Tuning a nanobody against a Bacteroidales monooxygenase

The starting design was a 121-residue nanobody that sat against the strands and a neighboring helical patch of its target, an antibiotic biosynthesis monooxygenase from Bacteroidales. All the structures here, and the effects of all sequence changes, were inferred by computer prediction rather than measured.

The target sequence: MVRLNVSLITETEENAKKLEEVATELVAFSLRDKGCIDYDLYRSKTNNDRFLIIETWNSEEDLKAHSESDHFKRLVPEMEKLSKMTLEKFNF

The starting nanobody: QVQLVESGGGLVQAGGSLRLSCTASGYISGINRMAWYRQAPGKERELVAAIRLFGGAKYADSVKGRFTISRDNTKNTVSLQMDSLKPEDTAVYYCNAAVARGPFAPDDEFWGQGTQVTVSS

Predicted complex (target, then binder):
């Protein structure tokens, strides 16, 4: 299985609100992707500029297919315009 | 800790092409931005191209339309395709990577040793 921790830091509250909208749509579509076990967005209660997406995928192949999806290609570039994104990947 | 290894430099005639490659090795988690810089003799090191985690790229004006940066996140590799090379592109090219120490910590920057690109007229 694959775990991803995706960290997002925004520079402004305007960007944070837009990021919530875009990332919420990404969550909704990603939960229906083959091999998606869990996928959700979190906003820090102690640092208003910090978001986390935690993803669990059944396989690297399923994760790769997700990264090639229409919703990924449409939404993730918008999120990268709005925030500094960092990814940590774990195989288990 | 993190080591960057460049390859693909050399001597080429004006109008020619080269492909630079850089692979990050060691303990690697959280590579964010990867980039190519260059430094010509007597000049300051300058950004050539940078690529973000999911493919957002930017280029120096002097190389736009001629150079293409790409990355392979499964291999932690960044490449620079350099087409229509000019003598003014002659420089040492350095690979650069920003690596997160934690999910929200500031990045550490790592540099390669550099690879010489020489464009003859």
């Amino acid at each position: 299985m694959v775990r991803l921790n995706v960290s997002l830091i925004t520079e402004t509250e305007e960007n944070a609100k837009k990021l919530e909208e875009v990332a919420t749509e990404l969550v909704a579509f990603s939960l229906r992707d083959k091999g998606c076990i869990d996928y959700d967005l979190y906003r820090s209660k102690t640092n208003n500029d910090r978001f986390l997406i935690i993803e669990t995928w059944n396989s690297e192949e399923d994760l790769k297919a997700h990264s090639e999806s229409d919703h990924f290609k449409r939404l993730v570039p918008e999120m990268e315009k709005l925030s500094k994104m960092t990814l940590e990947k774990f195989n288990f | 800790q993190v080591q960057l290894v460049e390859s693909g430099g050399g001597l080429v005639q004006a109008g020619g092409s080269l492909r630079l490659s850089c692979t990050a090795s060691g303990y690697i988690s959280g590579i964010n931005r990867m980039a190519w810089y260059r430094q010509a003799p007597g000049k300051e090191r300058e950004l050539v191209a940078a690529i973000r985690l999911f493919g957002g790229a930017k280029y120096a004006d002097s190389v736009k339309g001629r150079f293409t940066i790409s990355r392979d996140n499964t291999k932690n590799t960044v490449s620079l395709q350099m087409d229509s090379l000019k003598p003014e592109d002659t420089a040492v090219y350095y690979c650069n990577a920003a690596v997160a120490r934690g999910p929200f910590a500031p990045d550490d920057e790592f540099w390669g040793q550099g690879t010489q690109v020489t464009v003859s007229s």

Residues are numbered sequentially along each chain, not by an antibody scheme. In CDR2, the binder's R52, L53 and F54 all hydrogen bonded to target E80, while F54 also lay against target F72, V76 and M85. In CDR3, F104 covered target S7, I9, R50 and F51, and D107 formed a salt bridge with target K84. CDR1 contributed N32, resting on target T86. Each candidate made substitutions in the current lead, initially this design.

The first candidate was G55W, and of the two, the current lead was the better predicted binder. The CDR2 glycine had only grazed target E80. Tryptophan adds bulk and restricts the backbone, but the variant had no reliable pose, so its contacts could not explain the drop.

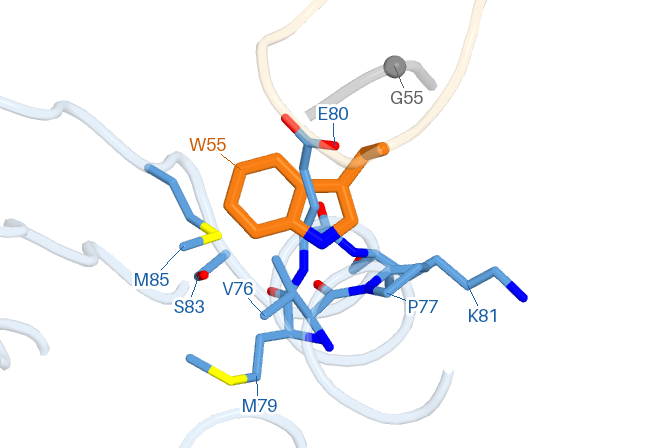
G55W laid onto the earlier pose near target V76, E80 and M85, with the old side chain in gray, the new one in orange and target residues in blue. Here and below, any dashes link polar atoms that lie close in one sampled model; some don't hold up in repeat predictions, and the text doesn't count them.

With F104L, predicted association deteriorated sharply, and no pose could be trusted. Leucine is still hydrophobic, but it is smaller and branched, which suggests that the patch around target I9 and R50 suited phenylalanine's broad, flat ring.

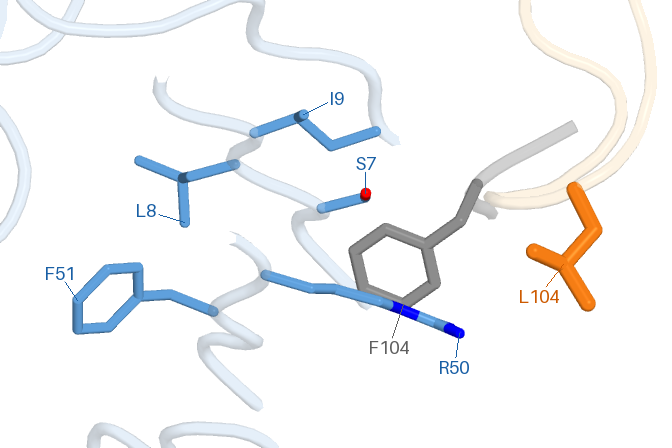
F104L beside target S7, I9, R50 and F51.

Against the current lead, F54S+G56A+P103R+F104V was predicted to leave a far poorer binder, with no settled pose. It removed the rings from both CDR2 and CDR3. It also replaced G56, which skimmed target E80, and P103, whose backbone bonded to target S7. Lost packing was a plausible cause, though no single substitution could be blamed.

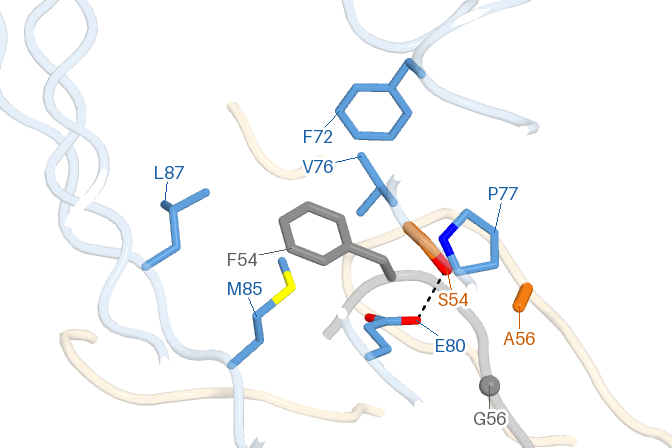
F54S and G56A near target F72, V76, E80 and M85.

L53A made predicted binding weaker and left the placement uncertain. Alanine could in principle keep the backbone hydrogen bond to target E80, so the likelier cost was losing leucine's reach onto target T86 and L87.

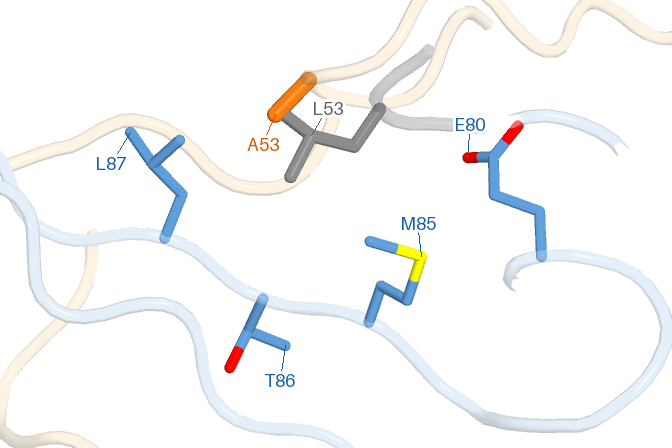
L53A near target E80, T86 and L87.

Next came G55A+F104L+D107N, likely a much poorer binder than the current lead, and without a dependable pose. Besides adding a methyl group near target E80, it removed the charge that paired with target K84. F104L had been very costly alone, so the other two substitutions were hard to judge.

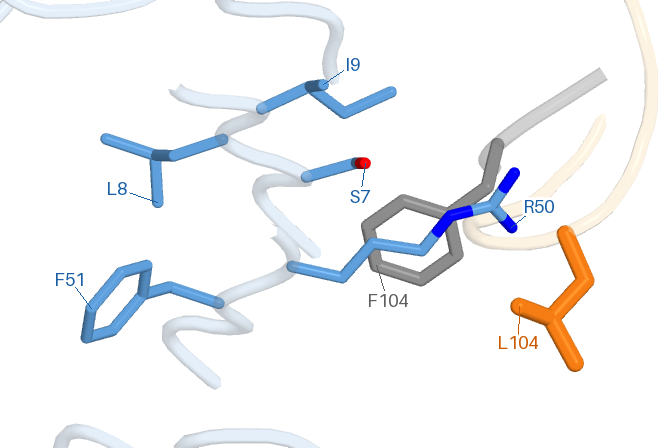
F104L among target S7, I9, R50 and F51.

As a variant of the current lead, G30T+R52I+F104I was a far weaker predicted binder and could not be placed with confidence. G30 had hardly met the target. Isoleucine, however, could offer neither R52's side-chain hydrogen bond to the backbone of target E80 nor F104's ring, and either loss may have mattered.

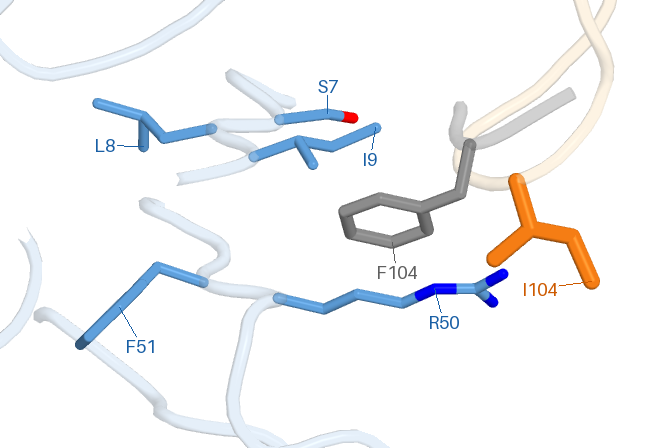
F104I laid onto the earlier pose by target S7, I9 and R50.

Between R52Y+F54L+F104L+D107Y and the current lead, the prediction heavily favored the lead. Tyrosines replaced the charged binder residues facing target E80 and K84, and both phenylalanines shrank. No clear pose emerged, and F104L alone might have accounted for the result.

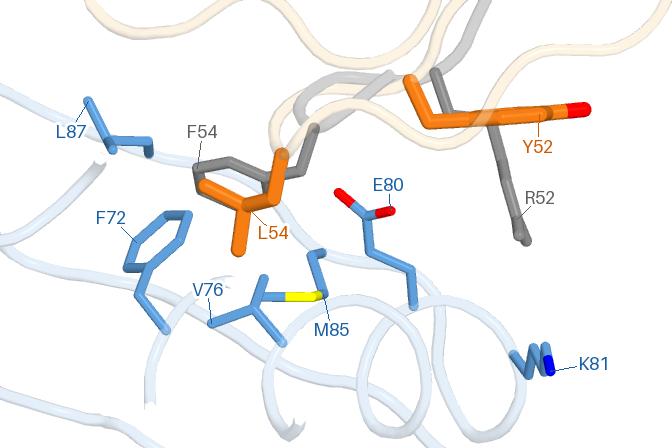
F54L and R52Y near target F72, V76, E80 and M85.

With S29I+N32D+R52N+D107E, modelled association fell steeply, leaving no credible pose. S29 had just brushed target E88, and glutamate preserved the charge facing target K84. Adding an acid beside target T86 while removing an arginine may have been unhelpful on a surface bearing E80 and E88, but the effects could not be separated.

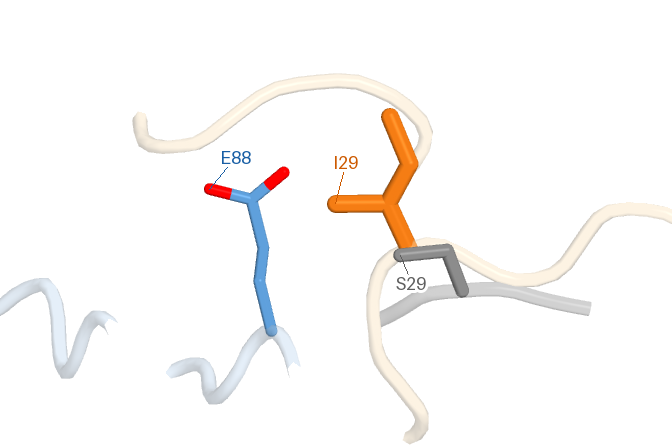
S29I beside target E88.

G30R was predicted to make a better binder than the current lead. The CDR1 glycine had made only glancing contact with target T86 and L87. Arginine lay along T86 and E88 and formed a salt bridge with E88, so the gain probably came from a long, positive side chain reaching a previously underused acid. This candidate became the current lead.

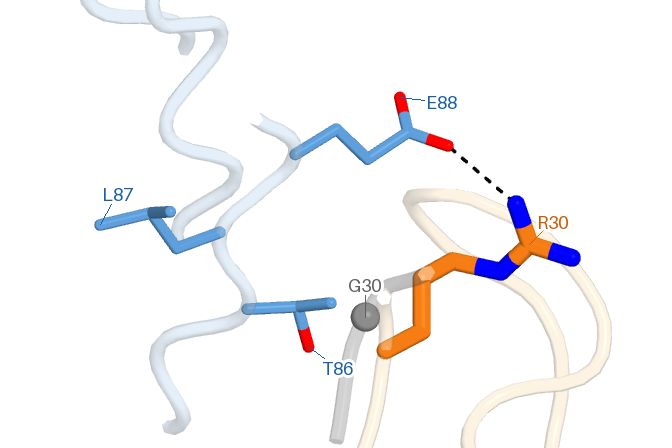
G30R with target T86, L87 and E88.

R30K+N32D+F54L+F104W made predicted binding much weaker, with no reliable pose. Lysine kept the charge facing target E88, but the aspartate added an acid nearby. One ring left the target's F72 and V76 patch while the other grew beside target I9 and R50. Any of these could have disturbed the fit.

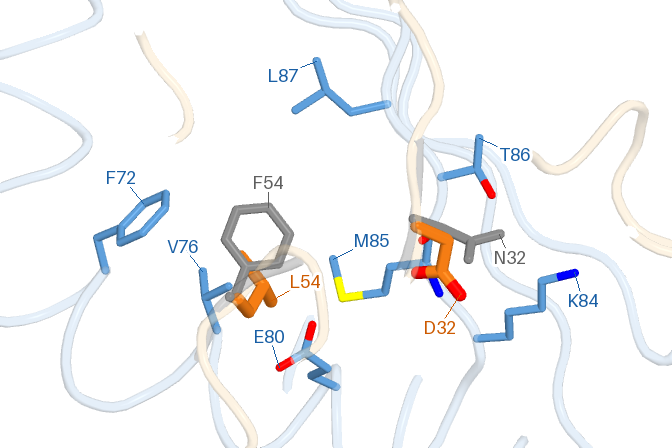
F54L and N32D laid onto the earlier pose near target F72, V76, M85 and T86.

Then came L53F, likely a far poorer binder than the current lead. The new ring settled on target L87 and K89, and the backbone of binder P103 bonded to target T86. But binder residues 52, 53 and 54 all lost their hydrogen bonds to target E80, and R30 came off T86. In this setting, the added packing apparently did not repay the loss of CDR2's anchor.

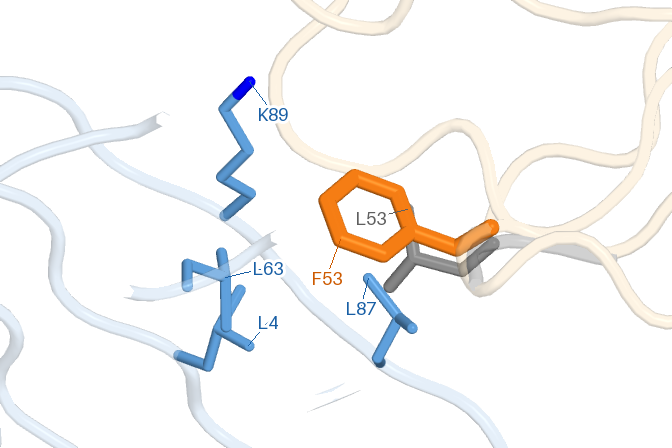
L53F near target L4, L63, L87 and K89, with the old binder laid onto the new pose.

As a variant of the current lead, N32V+R52T+L53V+F54M was expected to bind far more weakly, and its position was unresolved. N32 had little contact to lose. The rest rebuilt the CDR2 stretch holding target E80, including R52, which by now also bonded to the backbone of target S83. Losing the arginine's reach and the ring's shape may both have contributed.

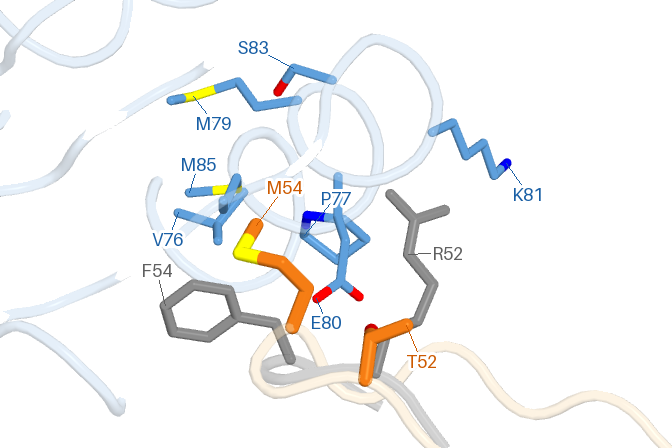
F54M and R52T laid onto the earlier pose near target V76, E80, S83 and M85.

Of N32Q+L53F+P103D and the current lead, the variant was the better predicted binder, and its pose shifted. Glutamine, longer than asparagine, rested on target T86 and reached the backbone of L87. F53 again met target L87 and K89. Where proline had offered a backbone bond, D103 hydrogen bonded to target S7 and formed a salt bridge with R50.

Elsewhere, binder R52 traded its bond to the backbone of target E80 for a salt bridge with that residue, S29 paired backbone to backbone with target K89, and F54 reached target L4. Since L53F alone had hurt, the new polar contacts may have supported a pose that suited its ring. All three substitutions were carried forward.

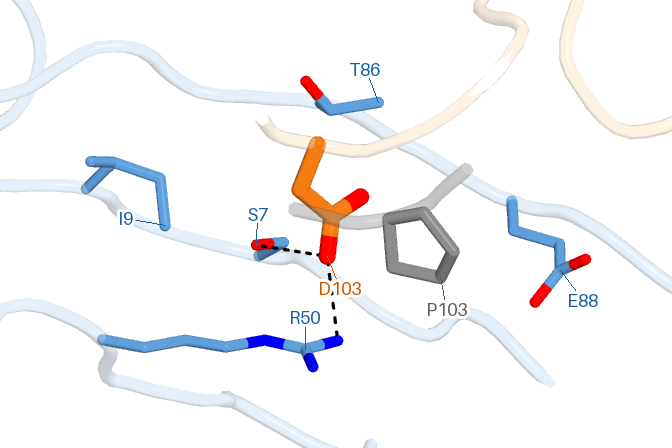
P103D with target S7, I9 and R50.

With S29F, predicted association dropped sharply and no convincing pose remained. The serine had sat against target F90 while pairing with the backbone of K89. Such pairing needs a close approach, which a bulky ring may have obstructed.

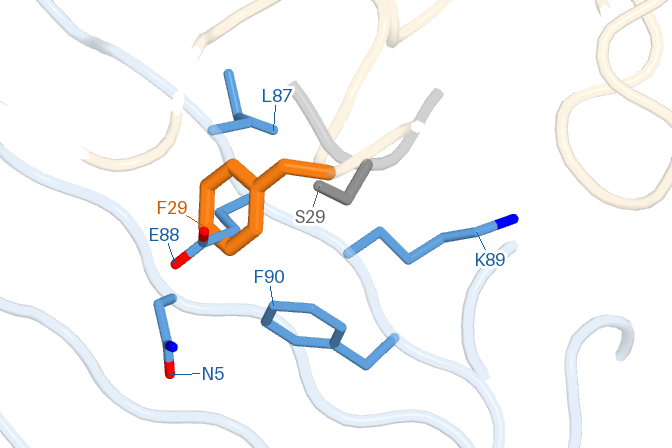
S29F laid onto the earlier pose near target E88, K89 and F90.

Against the current lead, S29N+G55W+G56S+A105D was predicted to give a better binder. Asparagine kept serine's contacts and added a side-chain hydrogen bond to the backbone of target K89. W55, where glycine had made no lasting contact, covered target F72, V76, M85 and L87 and hydrogen bonded to E80. S56 had no steady contact, and D105 kept alanine's backbone bond to target K84.

Tryptophan had hurt in the starting design, when binder F54 occupied much of that same patch. Now F54 lay on target L63, S67 and L87, so the shifted pose had plausibly made room. No substitution was isolated, and all four entered the current lead.

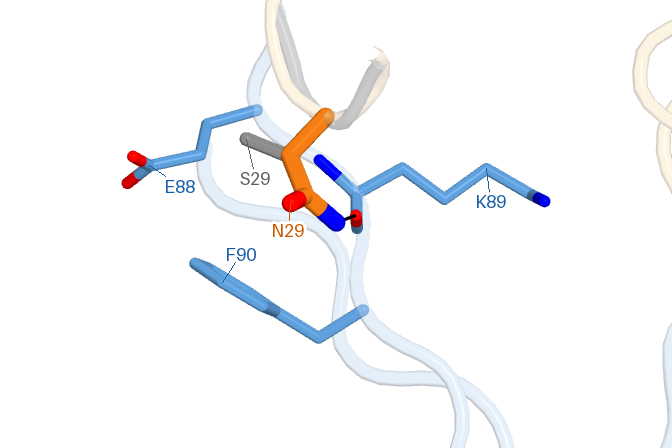
S29N alongside target E88, K89 and F90.

N29S+F54Y+W55G+D105A made predicted binding much weaker. Residue 29 lost its extra hydrogen bond to target K89, while residue 105 kept its bond to target K84. Glycine gave up all of tryptophan's contacts. Y54 lay on target F72 and L87, leaving L63 and S67, and binder F53 slipped off target M85. Uncovering the hydrophobic patch was a likely cause, though the tyrosine's hydroxyl could also have played a part.

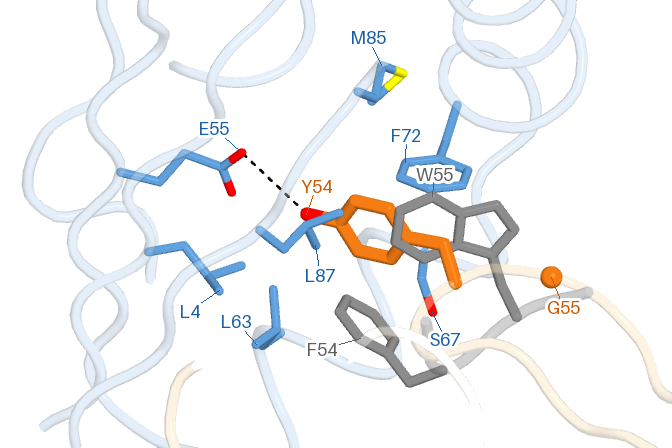
F54Y and W55G near target L63, S67, F72, M85 and L87.

The best design overall carried S29N+G30R+N32Q+L53F+G55W+G56S+P103D+A105D. It was predicted to bind far better than the start, with a confidently modelled interface.

Its sequence: QVQLVESGGGLVQAGGSLRLSCTASGYINRIQRMAWYRQAPGKERELVAAIRFFWSAKYADSVKGRFTISRDNTKNTVSLQMDSLKPEDTAVYYCNAAVARGDFDPDDEFWGQGTQVTVSS

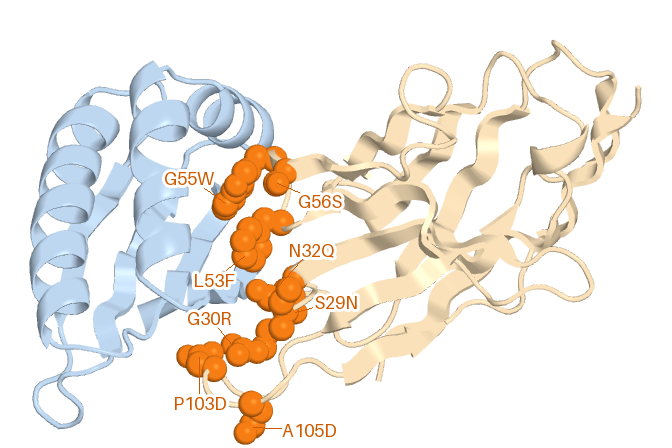
The final complex, with the target in pale blue, the binder in pale orange and the side chains that differ from the start as orange spheres.

For this target, the predictions favored an aromatic CDR2, with binder F53, F54 and W55 spread over target L63, F72, V76, M85 and L87, and a phenylalanine at CDR3 position 104 against target I9 and R50. Around that packing they favored complementary charges: arginine at binder position 30 for target E88, arginine at 52 for E80, and aspartate at 103 for R50. A compact polar residue at 29 and glutamine at 32 bonded to the backbone of the target strand running from L87 to K89, while residue 105 held target K84 through its backbone.

The predictions argued against a bulky ring at 29 and against trimming 53 to alanine or 104 to leucine. Every candidate that replaced R52 or F54 also fared poorly, though always alongside other substitutions. The rings at 53 and 55 depended on context: each lowered predicted binding when added alone, and they were favored only in the shifted pose, with polar contacts from CDR1 and CDR3 around them.